# Reading a minibinder interface on an SDR family oxidoreductase

The target was an SDR family oxidoreductase from Actinomycetes, possibly just one domain of it: MTDAAAYTMTKAAVEALSRSLALTVGPRGITVNCVLPGVVDTDMSVGVTGNPAATAAVTGITALGRLGQPDDVADVVTFLTSDQARWITGQALDVTGGMWLGPSR

The starting design was a 94-residue minibinder: DEEEEEEDDEDDEEIIEEIAKFIKKAREALKSSGSKVSAFIIVVIIRDPKKPINAEKLVDKIEENIGKNGHVIVREKNGDLHLTIILSSEDDDE

Co-folded model of the target and the binder:
Amino acid sequence: MTDAAAYTMTKAAVEALSRSLALTVGPRGITVNCVLPGVVDTDMSVGVTGNPAATAAVTGITALGRLGQPDDVADVVTFLTSDQARWITGQALDVTGGMWLGPSR
Amino acid sequence: DEEEEEEDDEDDEEIIEEIAKFIKKAREALKSSGSKVSAFIIVVIIRDPKKPINAEKLVDKIEENIGKNGHVIVREKNGDLHLTIILSSEDDDE
């Protein structure tokens, strides 16, 4: 199974799970959403961020052309906890800079 | 109205179990990705201050299902309960 296929299948599974839970808990005023982060520039990503060739490979297949920063993901999570997101539920949102959109070129 | 409270307590238990079941299945999906997905972040917002879920029981149940490298962040804001649940692909030890 290719990396893109594994990601896509995992996202589809989580998306289905999120929809099902949202239907169950929604009548109680509960929203549920998932965030799937991409490659983020942290100490935990040392295998990528400490290696220029690996970094270039990741950024080369990322639509926005860069590694993520922790705030790129955290800001989305903050939005989902805000009142502005009150009508969003049952979603699985990939926050990856467009890394896993489909088969690689 | 005590009978409504009893029925509400039963509904709370069912909701808590459904959230826990979801987390368990999401964690299984994360493990099946072969580490291609490093984490899930699950945002659960409970917006019903008139009929609050038992947060302690909910958090306890969540913590039973997130693995040693996962965690739950709980915040209460304006009567709403905000749960941010982090699952990690590094939880292969279980």

The binder's first strand, from Ile41 to Ile45, paired through backbone hydrogen bonds with target Val35, Asn33 and Thr31. Its first helix lay along target Thr10, Leu17, Leu21, Thr24 and Val25, reaching the loop at Arg28. Across the paired strands, binder side chains met a target helix bearing Val77, Leu80 and Thr81.

Nothing here was measured: every structure and binding outcome is a computed prediction. Each variant was built on the running best and compared with it, and all changes were in the binder.

## 1. D11Q, V43L and V44H

These changes were predicted to be tolerated, with no clear gain. In the binder's first strand, Val43 had hydrogen-bonded to the backbone of target Asn33 and touched Leu80; leucine met target Val32 instead. His44 exchanged contact with Val32 for a backbone bond to target Thr31, and helical Gln11 made no stable contact. The binder shifted position, which may have compensated for the losses. The starting design remained the running best.

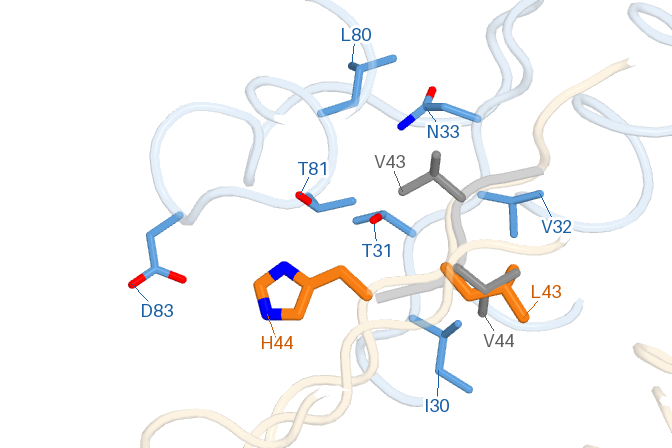
V43L and V44H near target Thr31, Val32, Asn33 and Leu80, with old side chains in gray, new ones in orange and target residues in blue. Only one of the repeated predictions is pictured each time, with dashes for its possible hydrogen bonds; only those that persist from model to model count as bonds in the text.

## 2. K25Q, A39E, F40V and I45V

The prediction for this variant was advantageous, and all four changes were carried forward. Helical Gln25 kept lysine's contact with target Leu17. In the strand, Glu39 rested against target Pro37, which alanine had only grazed. Val40 retained target Val14 but lost phenylalanine's reach to Thr10 and Leu36, while Val45 preserved the Thr31 backbone bond and Thr81 contact. Binder Arg47 also gained a bond to the backbone of target Leu80. Smaller, strand-favoring valines may have seated the strand better, though no change was isolated.

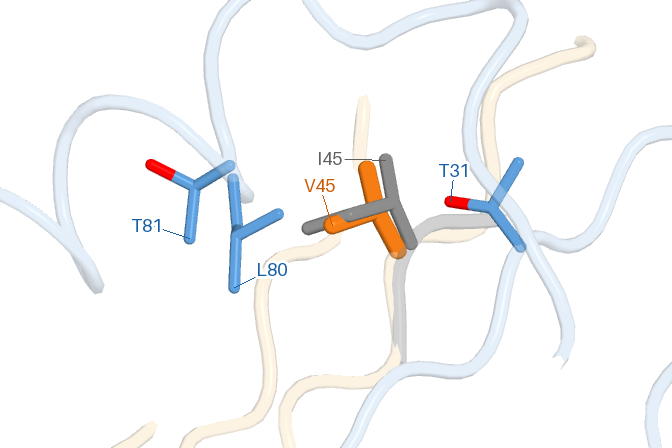
I45V with target Thr31, Leu80 and Thr81.

## 3. E18Q, K36F and H82I

Modelling left this variant level with the running best, tolerated but not adopted. In the loop before the binder's first strand, Phe36 still touched target Asp3 but gave up lysine's salt bridge to it and its contact with Ala6. Helical Gln18 stayed against target Thr24, and Ile82, in the third strand, against Thr81. The salt bridge appeared dispensable, as exposed ion pairs often are.

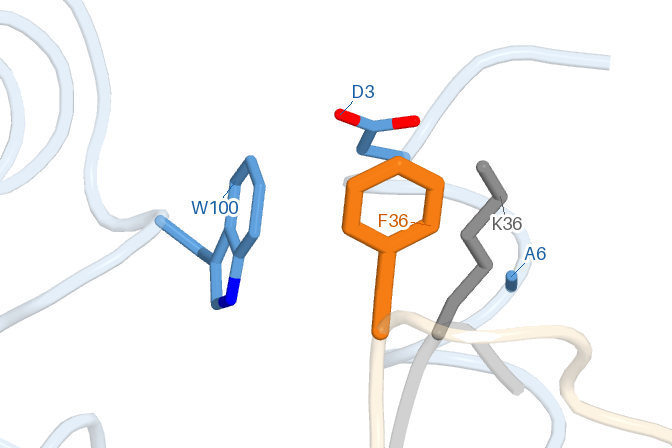
K36F beside target Asp3, Ala6 and Trp100.

## 4. I46V, R47P and H82I

This combination was predicted to be tolerated, leaving the running best in place. Binder Arg47, just past the strand, had hydrogen-bonded to target Gly29, Thr31, Leu80 and Ser82 and leaned on Arg86. Proline lost those interactions and lay against target Gly29 and Ile30. Val46 and Ile82 kept their target partners, Ile30 and Thr81. The contacts do not explain why so large a loss made so little difference.

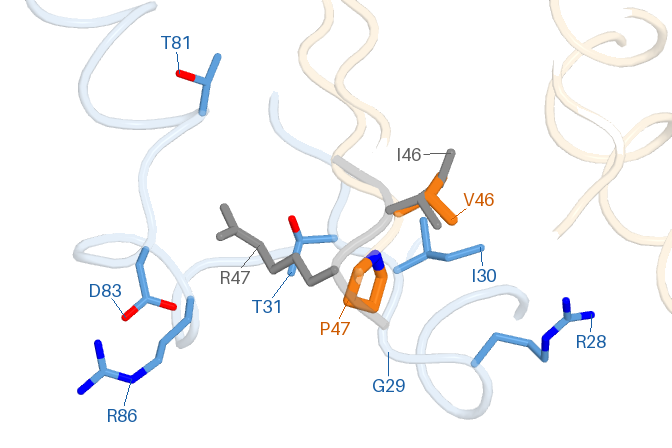
R47P and I46V near target Gly29, Ile30, Thr31 and Arg86.

## 5. D9E, D11L, F22H and K36A

No clear effect was predicted, so these changes counted as tolerated and were set aside. In the binder helix, His22 kept phenylalanine's contacts with target Leu17 and Leu21, lost Ser18 and hydrogen-bonded to Ser20. A polar ring could evidently serve here. Ala36 dropped the salt bridge to target Asp3 and touched Ala6 and Tyr7. Neither Glu9 nor Leu11 engaged the target steadily.

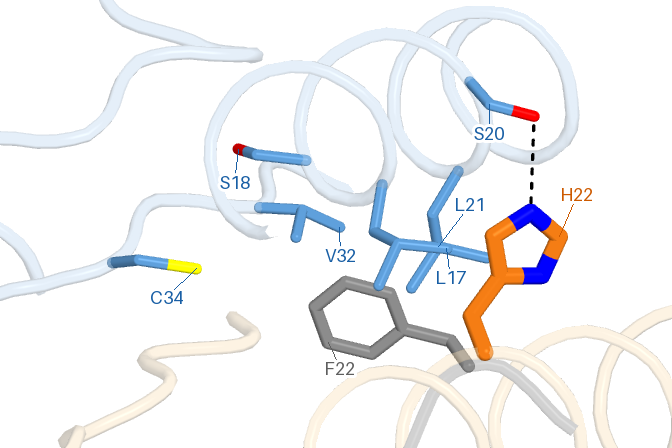
F22H among target Leu17, Ser18, Ser20 and Leu21.

## 6. A26I, K36V and T84I

Together these were predicted to be advantageous, and the variant became the running best. Helical Ala26 had scarcely reached target Leu17, whereas isoleucine packed against both Val14 and Leu17. Val36 lost the salt bridge but added target Tyr7 and Trp100 to Asp3 and Ala6. In the third strand, Ile84 covered target Val77 and Thr81, where threonine had only brushed Val77. Burying more nonpolar surface probably helped, but the credit cannot be divided among the changes.

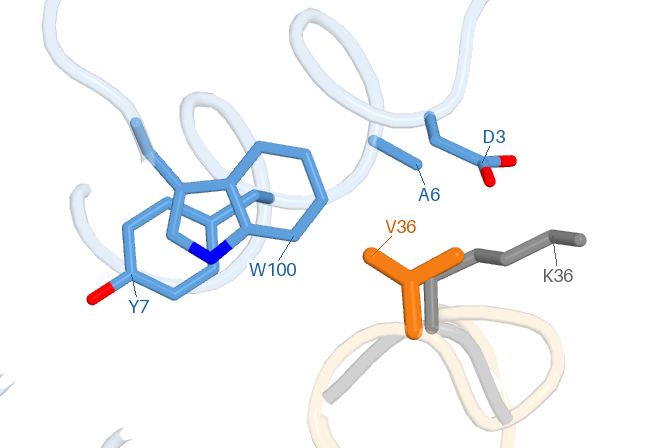
K36V with target Asp3, Ala6, Tyr7 and Trp100.

## 7. D11L, S35G and V44I

The variant was tolerated in the prediction, without displacing the running best. Ile44 sat on target Val32 as valine had, consistent with room in the strand for another methylene group. Leu11 leaned on target Arg28, which aspartate had hardly touched, while binder Ile19 lost target Leu21. Loop position 35 had no lasting target contact as either serine or glycine.

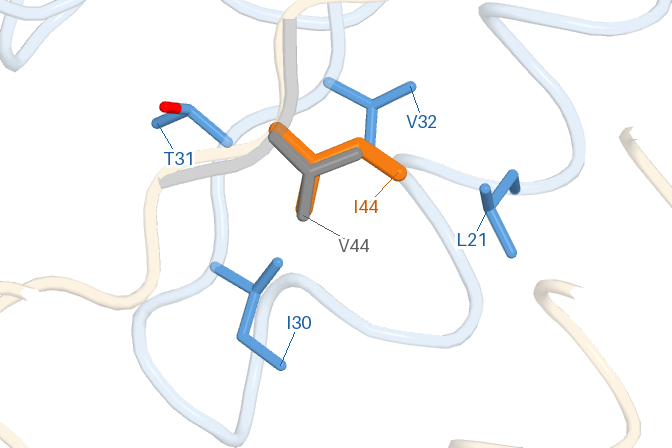
V44I near target Leu21, Ile30 and Val32.

## 8. D11L, I15L and S35G

These changes were predicted to be tolerated and brought no advance, so none was kept. Binder Ile15 had packed against target Val25 and Arg28; leucine turned to Ile30, exchanging one nonpolar neighborhood for another. Leu11 only skimmed Arg28, and Gly35 stayed clear of the target. Farther along the helix, contacts with target Leu21 and Thr24 lapsed without evident cost.

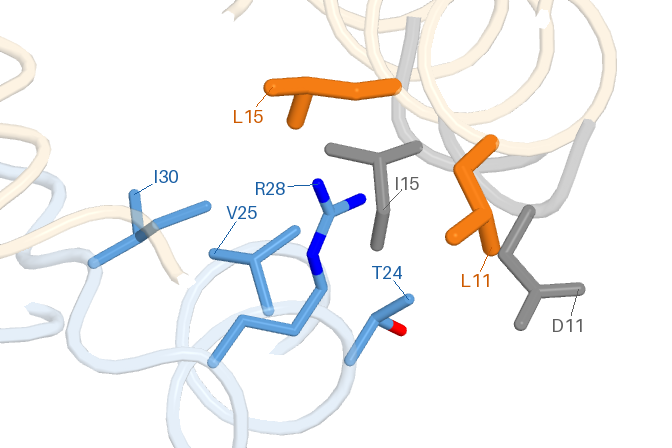
I15L and D11L near target Val25, Arg28 and Ile30.

## 9. E18S, V40E, R47Q and K51E

This set was predicted to be damaging and was discarded. Ser18 largely lost glutamate's contact with target Thr24. Gln47 retained only arginine's backbone bond to target Gly29. In the same loop, Glu51 traded lysine's Pro27 bond and Arg28 packing for a backbone bond to Arg28. Glu40 kept target Cys34 and added Val14, putting a charge in nonpolar surroundings. That is a plausible penalty, and the earlier tolerance of Pro47 cautions against blaming the lost arginine alone.

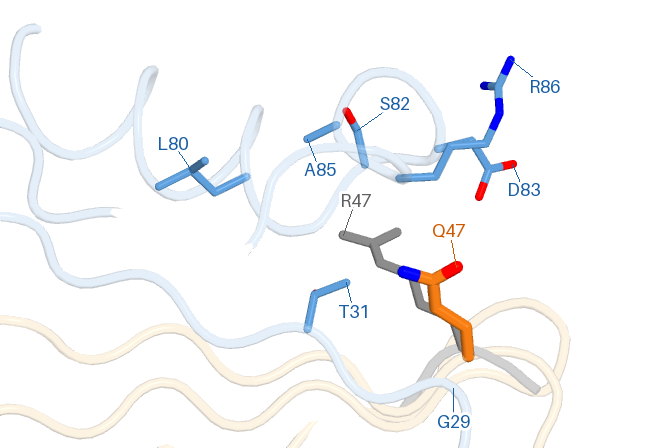
R47Q with target Gly29, Thr31, Leu80, Ser82 and Arg86.

## 10. I26V, S33H, V44W and K51W

The computed effect was damaging, and the running best stood. Trp44 spread beyond target Val32 to Leu21, Val25 and Ile30, but binder Ile19 and Phe22 lost Leu21 and Val32, respectively. The large ring may have crowded its neighbors. Meanwhile Val26 only grazed target Val14 and Leu17, His33 at the helix end left target Thr10 for Met1, and Trp51 lost lysine's hold on target Pro27 and Arg28. Any of these could have contributed.

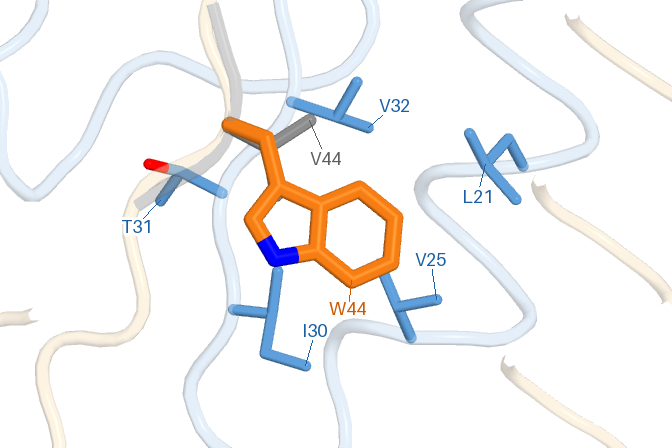
V44W among target Leu21, Val25, Ile30 and Val32.

## 11. I26H, R47E and H82Q

These changes were predicted to be damaging and went no further. His26 added target Cys34 to Val14 and Leu17, but placed a polar ring in a nonpolar patch. Glu47 kept only the backbone bond to target Gly29 and brought negative charge toward the region of target Asp83. Gln82 stayed on target Thr81 and added a bond to its backbone. Poorly matched polarity at 26 or 47 may have outweighed that gain.

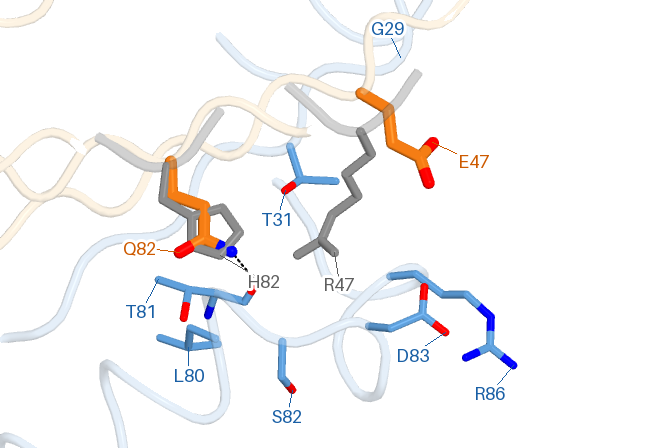
R47E and H82Q near target Gly29, Thr81, Asp83 and Arg86.

## 12. D12Q, I15L and H82I

Predicted binding barely moved, making this a tolerated variant that was not retained. Near the start of the binder helix, Gln12 lost aspartate's salt bridge to target Arg28, while binder Asp11 gained a backbone bond to that residue. Leu15 kept target Val25 and Arg28 and added Ile30, and Ile82 remained on Thr81. This salt bridge also seemed replaceable.

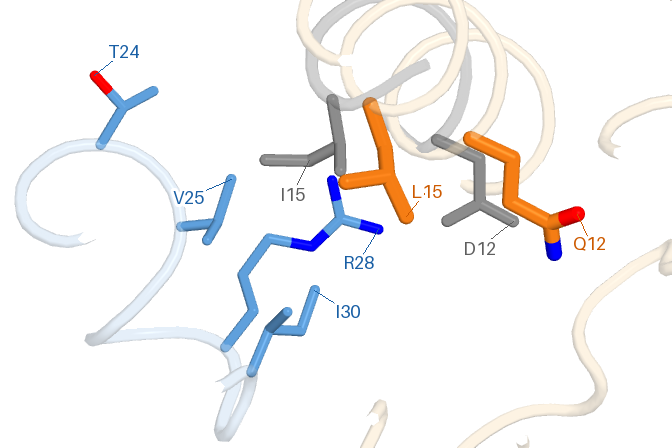
I15L and D12Q beside target Val25, Arg28 and Ile30.

## 13. D12S, E18Y, F22D and I46V

The model rated these changes as tolerated, and the running best was unchanged. Asp22 still touched target Leu17 and Leu21 but lost phenylalanine's reach to Ser18, Val32 and Cys34. Ser12 gave up the salt bridge to target Arg28, and Val46 stayed on Ile30. Tyr18 covered target Leu21 as well as Thr24, perhaps offsetting the lost ring, although the contacts do not fully explain tolerance of a charge at 22.

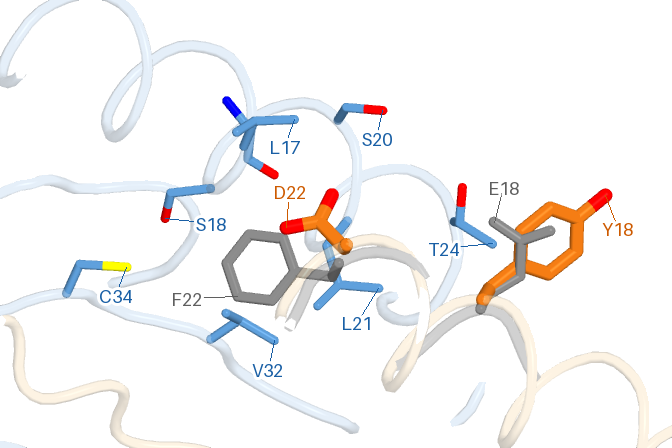
F22D and E18Y with target Leu17, Leu21, Thr24, Val32 and Cys34.

## 14. E18R, I26V and E39Y

This variant was predicted to be tolerated, offering no reason to replace the running best. Arg18 reversed the charge, stayed against target Thr24 and hydrogen-bonded to it. Tyr39 rested on target Pro37 as glutamate had. Val26 again had little contact with target Val14 and Leu17, suggesting that I26V alone did not account for the damage in variant 10.

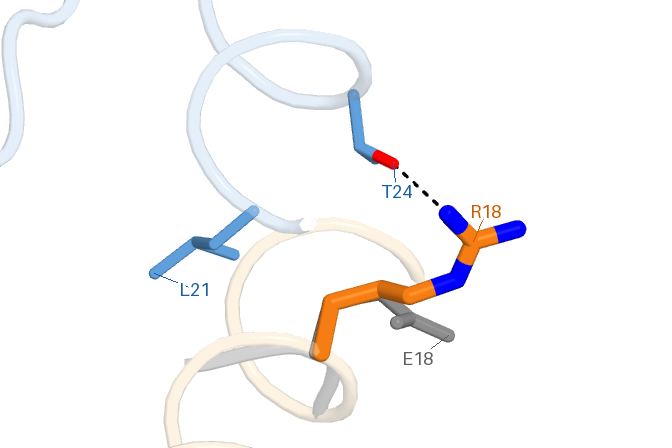
E18R beside target Leu21 and Thr24.

## 15. E39H, V45N and D48R

The predicted result was neutral: the changes were tolerated but not carried forward. Asn45 kept the backbone pairing with target Thr31 and replaced valine's Thr81 contact with hydrogen bonds to Thr31 and the Leu80 backbone. Binder Arg47 lost Thr31, so asparagine may have taken over part of its role. His39 only brushed target Pro37, and loop residue Arg48 lost aspartate's faint contacts with target Arg28 and Gly29.

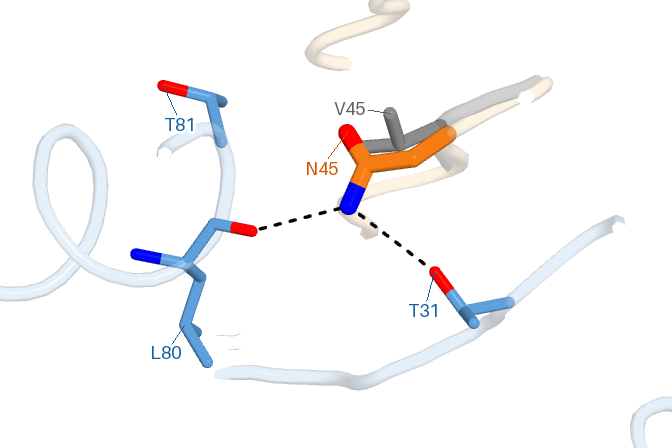
V45N near target Thr31, Leu80 and Thr81.

## 16. E18L, V36N and V43S

A damaging effect was predicted, and the variant was dropped. Ser43 preserved the backbone bond to target Asn33 but lost valine's packing on Leu80. Asn36 touched target Asp3 and Tyr7 and bonded to the Asp3 backbone, while giving up Ala6 and Trp100. Leu18 remained on target Thr24. Lost nonpolar packing is a likely cause, perhaps compounded by serine's weaker strand preference and by binder Arg47 slipping from target Thr31 and Leu80.

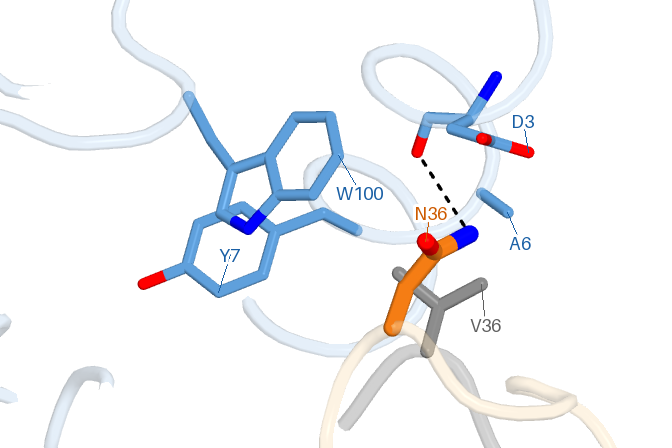
V36N with target Asp3, Ala6, Tyr7 and Trp100.

## 17. D11E, F22Q and Q25P

These changes were predicted to be damaging, so the running best stayed. Gln22 kept target Leu21 and bonded to Ser20 but lost Leu17, Ser18, Val32 and Cys34. Pro25 also lost target Leu17, while Glu11 settled against Arg28. Since histidine and aspartate had been tolerated at 22, proline is the stronger suspect: it lacks the backbone hydrogen-bond donor that a helix needs.

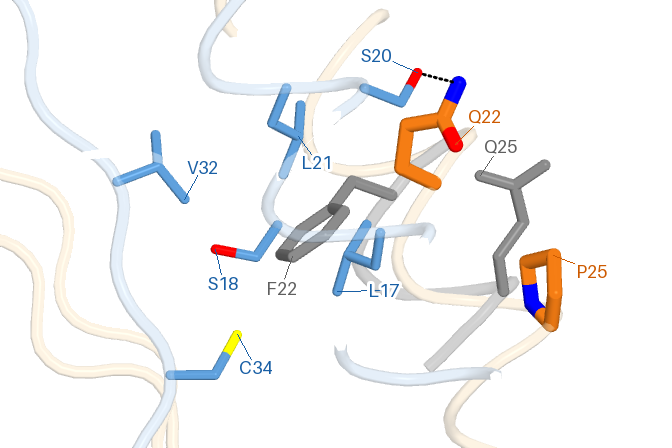
F22Q and Q25P near target Leu17, Ser20, Leu21 and Val32.

## What this target wants from a binder

The best design overall was variant 6, carrying K25Q, A26I, K36V, A39E, F40V, I45V and T84I. It was predicted to improve on the start, with a confidently modelled interface: DEEEEEEDDEDDEEIIEEIAKFIKQIREALKSSGSVVSEVIIVVVIRDPKKPINAEKLVDKIEENIGKNGHVIVREKNGDLHLIIILSSEDDDE

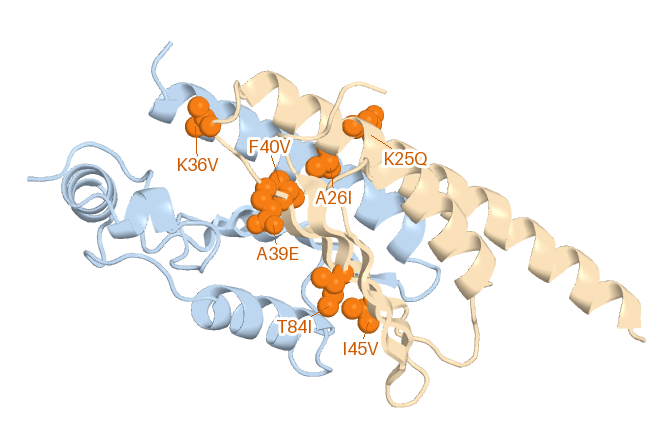
The final complex, with the target in pale blue, the binder in pale orange and side chains that differ from the start as orange spheres.

The predictions favored a binder strand paired with target Thr31, Asn33 and Val35, carrying moderately sized nonpolar side chains. Valine suited binder position 40 against target Cys34 and position 43 against Leu80, and valine or isoleucine suited 44 against Val32. Position 45 accepted valine or a hydrogen-bonding asparagine.

Around that strand, they favored an unbroken helix with nonpolar residues at binder positions 15, 19, 22 and 26 facing target Val25, Leu21, Leu17 and Val14, although 22 also accepted some polar replacements. Branched nonpolar side chains were preferred at binder 36, near target Tyr7 and Trp100, and at 84, against Val77 and Thr81. Binder Arg47 offered hydrogen bonds at the strand's end but was not indispensable, and neither were the salt bridges to target Asp3 and Arg28.

The features to avoid, each seen only alongside other changes, were proline within the helix, tryptophan at 44, polar or charged residues at 26, 40 and 43, asparagine at 36, and glutamine or glutamate at 47.